Engineer: The target is a proton-translocating NAD(P)(+) transhydrogenase from a Gammaproteobacteria bacterium, possibly just one domain of it. Its sequence is MQIFFPKEETNEIRATILPEVAKKFIDLGIEVSVETGLGDKVFVSDDLYAQAGAKICNDSNEALSGADIVCKINKPSSNQVALLKKNAIFVSFLDPFNEERTSF

The starting binder is a nanobody, numbered sequentially along its chain: EVQLVESGGGLVQAGGSLRLSCAASGFDFSSAHLTWYRQAPGKEREWVAAISSRGIPDYADSVKGRFTISRDNSKNTVYLQMNSLKPEDTAVYYCNVEDSLSEWIAVYYWGQGTQVTVSS

Where does it sit?

Analyst: Across a short helix bearing target Val81 and Ala82, a strand from Asn87 to Val91, and the following loop out to Phe104. The binder's CDR3 pairs with that strand, backbone to backbone, while its framework covers the helix. Every structure and binding verdict here is a computed prediction, with nothing measured. Each mutant is compared with the reference, the best design so far.

Engineer: Does N96Y weaken binding?

Analyst: Yes, it is predicted to. Binder Asn96, in CDR3, only grazes target Val81, and with tyrosine there is no reliable docking arrangement. The ring may be too bulky beside the helix.

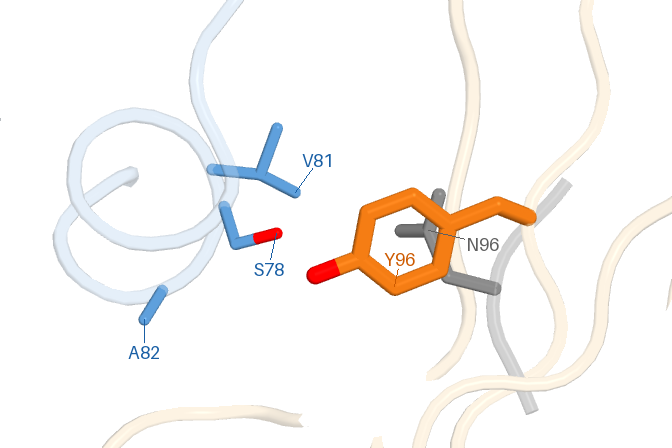
N96Y near target Ser78, Val81 and Ala82, with the old side chain gray, the new one orange and target residues blue. Here and below, any dashes link polar atoms that lie close in one sampled model; the text counts only contacts that most of the models share.

Engineer: Would S52V make the binder better?

Analyst: Probably, yes. In CDR2, serine hardly reaches target Thr102, whereas valine packs against it, plausibly because its branched side chain offers more nonpolar surface. Binder Arg54 also gains a hydrogen bond to the backbone of target Glu99, and binder Ser100 meets target Pro96. This becomes the reference.

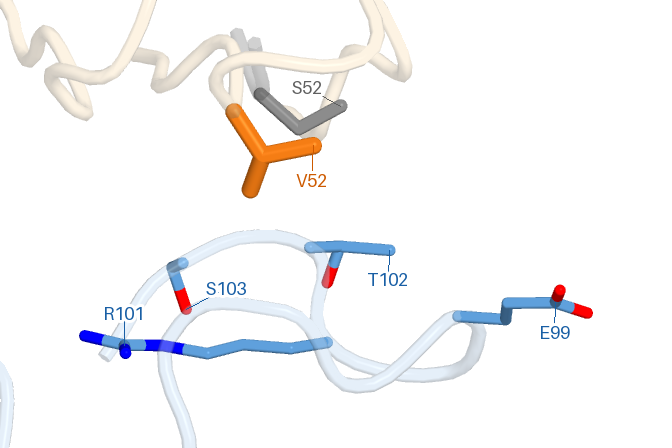
S52V with target Glu99, Arg101, Thr102 and Ser103.

Engineer: Is A106S likely to gain or lose affinity?

Analyst: Likely to lose it. Either residue at this CDR3 position makes a backbone hydrogen bond with target Phe90, but binder Val52 and Arg54 lose their hold on target Thr102 and Glu99. A hydroxyl may suit these hydrophobic surroundings poorly, though that doesn't explain the distant losses.

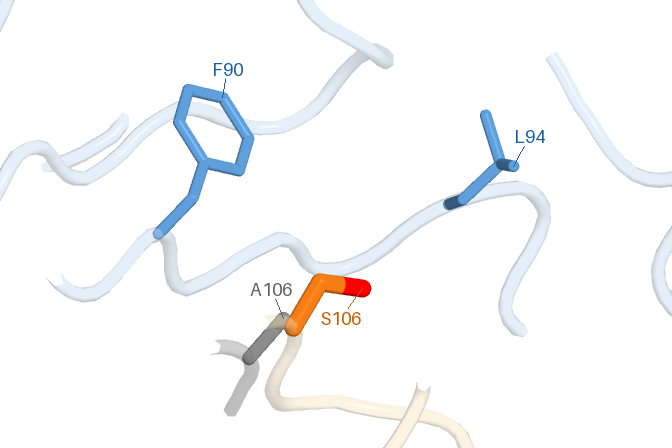
A106S beside target Phe90 and Leu94.

Engineer: Sort R54Y/E98I: stronger binder, weaker binder, or no change?

Analyst: A much weaker binder, by prediction, with no trustworthy pose. Binder Arg54 loses its bond to target Glu99, and isoleucine cannot replace the salt bridge from CDR3's Glu98 to target Arg101. Both swaps remove a charge facing a charged loop, so either could be responsible.

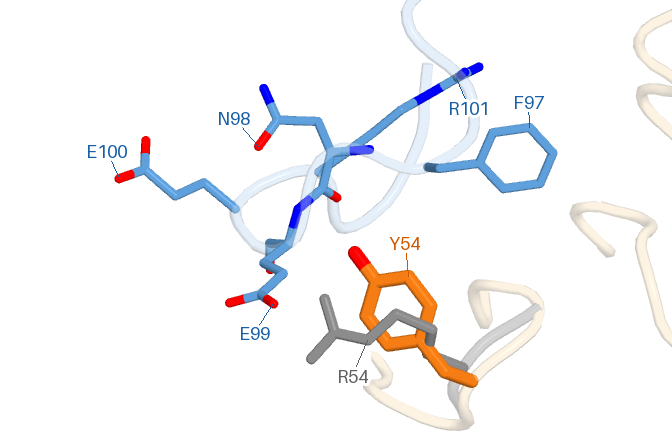
R54Y, with the mutant laid onto the earlier pose, near target Phe97 through Arg101.

Engineer: Would you call W104M/Y109N stronger or weaker?

Analyst: Stronger, as modelled. In CDR3, Met104 keeps tryptophan's backbone bond to target Ser92 and its packing against Ser92 and Phe93, so the large ring seems dispensable. Binder Asn109 only brushes target Lys86 and Asn87, where tyrosine rested on Asn87, and some framework and CDR2 contacts fade. The contacts don't explain the gain, and neither swap can take sole credit. Both carry forward.

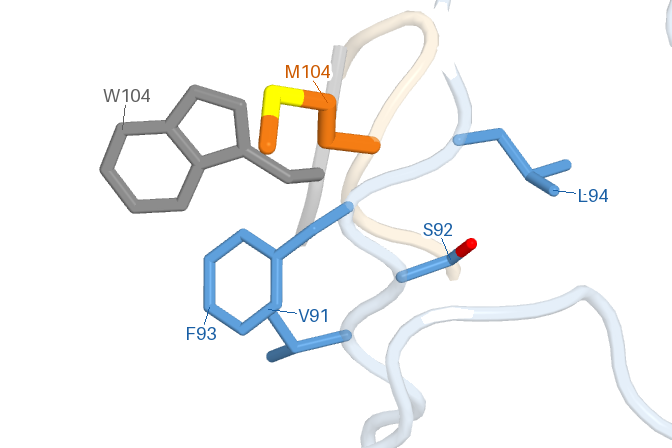
W104M with target Val91, Ser92, Phe93 and Leu94.

Engineer: Is Y108F an upgrade?

Analyst: Yes, a predicted upgrade. Either CDR3 ring lies against target Val81, Leu84 and Phe90, with backbone bonds to Asn87 and Ala88. Dropping the hydroxyl probably suits that greasy patch. In CDR1, binder His33 also gains hydrogen bonds to target Arg101 and the Pro96 backbone. The reference now includes Phe108.

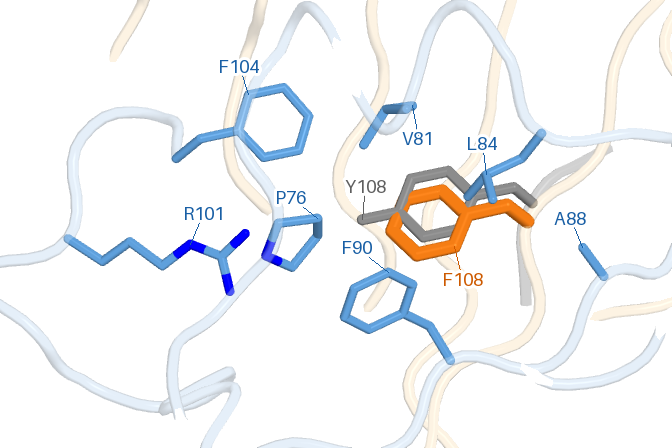
Y108F among target residues including Val81, Leu84, Ala88 and Phe90.

Engineer: Does E103R weaken binding?

Analyst: Yes, in the prediction it does. Binder Glu103, in CDR3, sits near the like-charged target Asp95, so arginine might seem attractive. But glutamate's backbone bond to target Leu94 and its packing on Phe97 disappear, and arginine merely skims Asp95, Pro96 and Phe97. Local fit seems to outweigh charge matching.

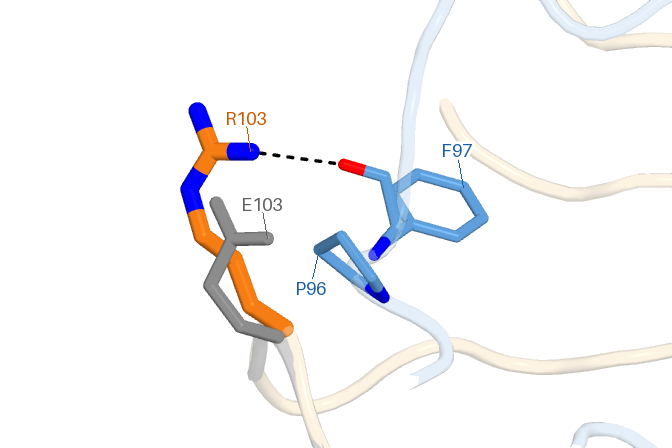
E103R near target Pro96 and Phe97.

Engineer: Would A106F make the binder better?

Analyst: Probably not; it looks far worse. The backbone bond to target Phe90 survives, but binder His33 loses its contacts with target Pro96 and Arg101. Since serine also fares worse, this position may need something both small and nonpolar.

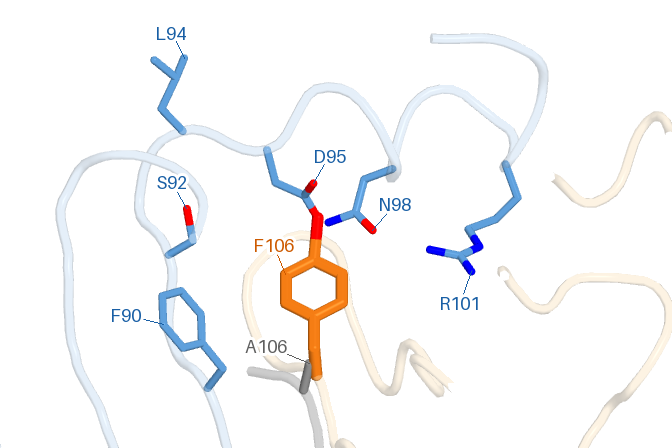
A106F amid target residues including Phe90, Ser92, Leu94 and Arg101.

Engineer: Should E103L gain or lose affinity?

Analyst: It is likely to lose a great deal. The binder shifts, the backbone bond to target Leu94 goes, and leucine makes only glancing contact with Ser92 and Leu94. Binder His33 and Val52 lose interactions with target Arg101. Both replacements forfeit the Leu94 bond, suggesting glutamate helps hold this stretch of CDR3 in shape.

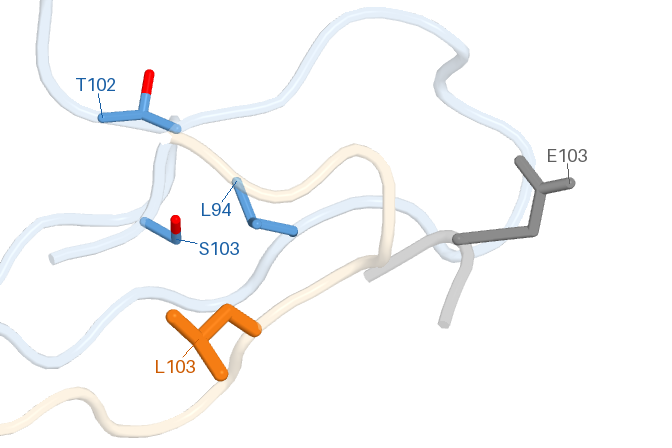
E103L, with the old binder laid onto the new pose, near target Leu94, Thr102 and Ser103.

Engineer: Which bin for E98F: stronger, weaker, or no change?

Analyst: Weaker by a wide predicted margin. Phenylalanine cannot form glutamate's salt bridge with target Arg101, and no convincing complex emerges. This swap stands alone, so it supports the idea that the charge pair anchors the binder, though added bulk could also hurt.

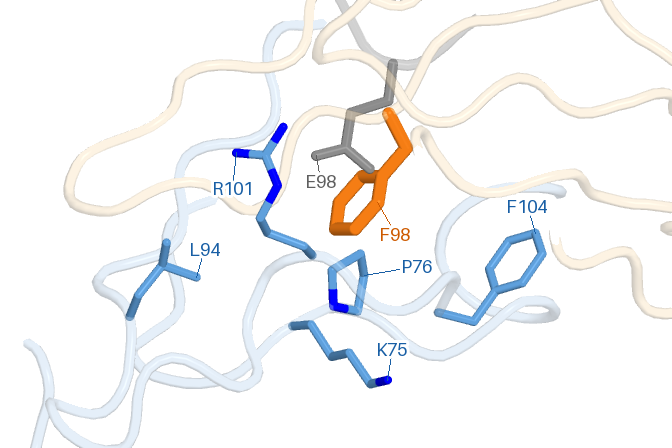
E98F with target Lys75, Pro76, Leu94, Arg101 and Phe104.

Engineer: With T35S/N96R, is the result stronger or weaker?

Analyst: Much weaker, the prediction says. Binder Thr35, in CDR1, lightly touches target Phe104, as binder Asn96 does Val81, and the mutant has no dependable pose. Arginine may crowd position 96, as tyrosine might, but serine's share is unknown.

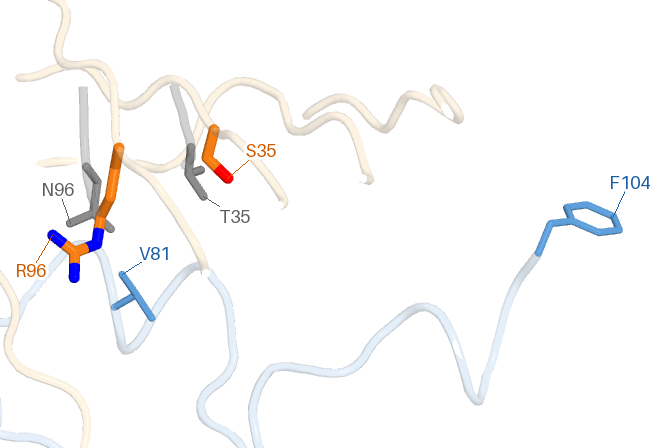
T35S/N96R near target Val81 and Phe104.

Engineer: Is D99V/A106S an upgrade?

Analyst: No, a predicted downgrade. Binder position 99, in CDR3, makes no lasting target contact with either residue. Ser106 keeps the backbone bond to target Phe90, but His33 loses its hydrogen bonds and Val52 leaves target Thr102. A106S already looks harmful alone, so this says little about D99V.

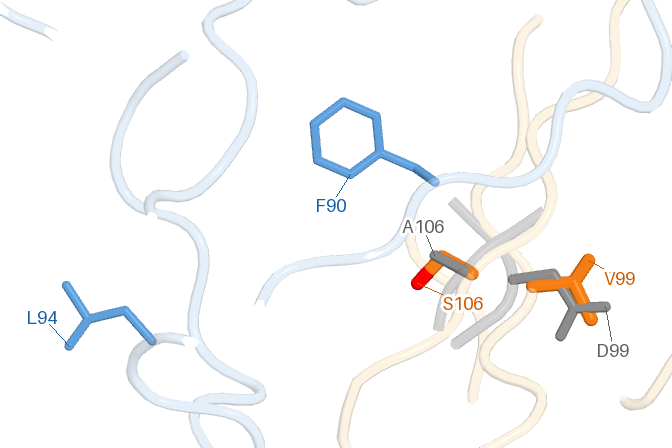
D99V/A106S with target Phe90 and Leu94.

Engineer: Does T35L weaken binding?

Analyst: Yes, severely, as computed. Threonine's faint contact with target Phe104 gives way to no credible pose at all. Leucine may overfill the space or disturb the nanobody's own packing. Evidently a light contact need not mean spare room.

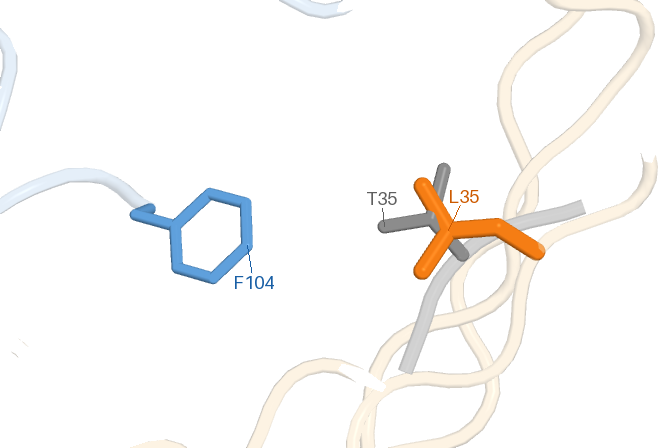
T35L beside target Phe104.

Engineer: Would H33T make the binder better?

Analyst: Probably not; it looks about unchanged. Threonine gives up histidine's hydrogen bonds to target Pro96 and Arg101, and scarcely reaches Arg101. Meanwhile binder Asp58 gains a hydrogen bond and packing with target Thr102, which may compensate. The reference keeps histidine, though its bonds appear replaceable.

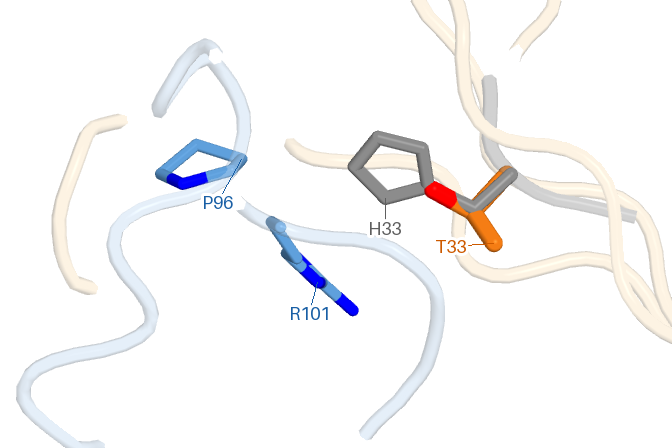
H33T near target Pro96 and Arg101.

Engineer: Is S102T/E103R likely to gain or lose affinity?

Analyst: Likely to lose heavily. In the reference, CDR3's Ser102 just brushes target Pro96, while Glu103 bonds to Leu94. The mutant finds no reliable placement. E103R alone is less damaging, so threonine's branching may add strain, but S102T has no separate test.

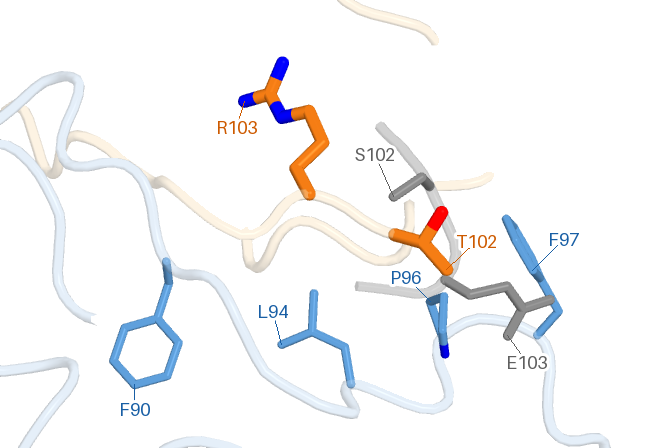
S102T/E103R, with the mutant laid onto the earlier pose, near target Phe90, Leu94, Pro96 and Phe97.

Engineer: How would you sort N109E: stronger, weaker, or no change?

Analyst: A far weaker binder is expected. In the current reference, binder Asn109 packs against target Asn87 and hydrogen-bonds to its side chain and backbone. With glutamate the pose becomes uncertain, despite target Lys86 nearby. Glutamate is longer and has no side-chain hydrogen-bond donor, which may matter, although the earlier tyrosine manages with packing alone.

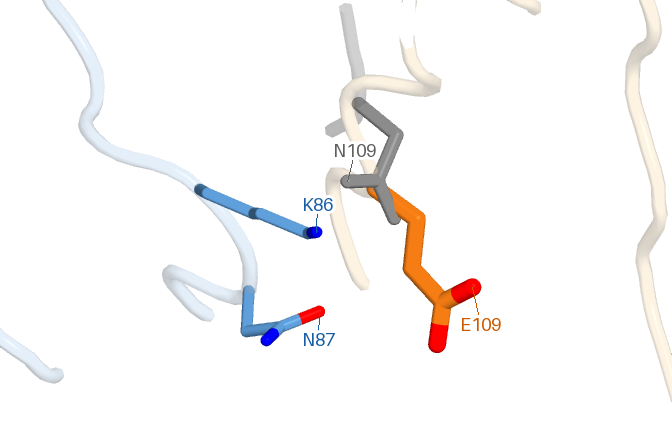
N109E beside target Lys86 and Asn87.

Engineer: Which design comes out best overall?

Analyst: The one carrying S52V/W104M/Y108F/Y109N, predicted to bind far better than the start, with a confidently modelled interface. Its sequence is EVQLVESGGGLVQAGGSLRLSCAASGFDFSSAHLTWYRQAPGKEREWVAAIVSRGIPDYADSVKGRFTISRDNSKNTVYLQMNSLKPEDTAVYYCNVEDSLSEMIAVFNWGQGTQVTVSS

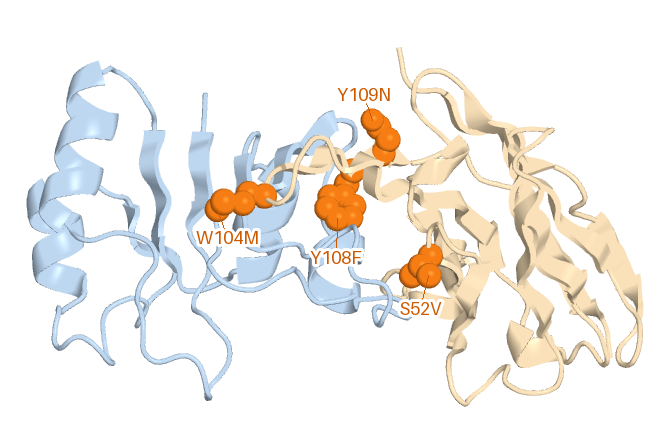
The whole final complex, with the target pale blue, the binder pale orange and side chains that differ from the start as orange spheres.

Engineer: What does this target want from a binder?

Analyst: The predictions favor a CDR3 whose positions 103, 104, 106 and 108 pair by backbone with the target from Asn87 to Leu94. They prefer glutamate at 103, small nonpolar alanine at 106, and phenylalanine at 108 against target Val81, Leu84 and Phe90. Met104 and Asn109 are favored as a pair. Binder Glu98 supplies the charge partner for target Arg101, Val52 adds compact packing on that loop, and framework Tyr37, Trp47 and Trp110 cover the helix. Position 33 looks more forgiving.

The predictions disfavor larger residues at binder positions 35, 96 and 106, serine at 106, hydrophobic replacements for Glu98 or Glu103, and charges that merely look complementary, such as Arg103 or Glu109.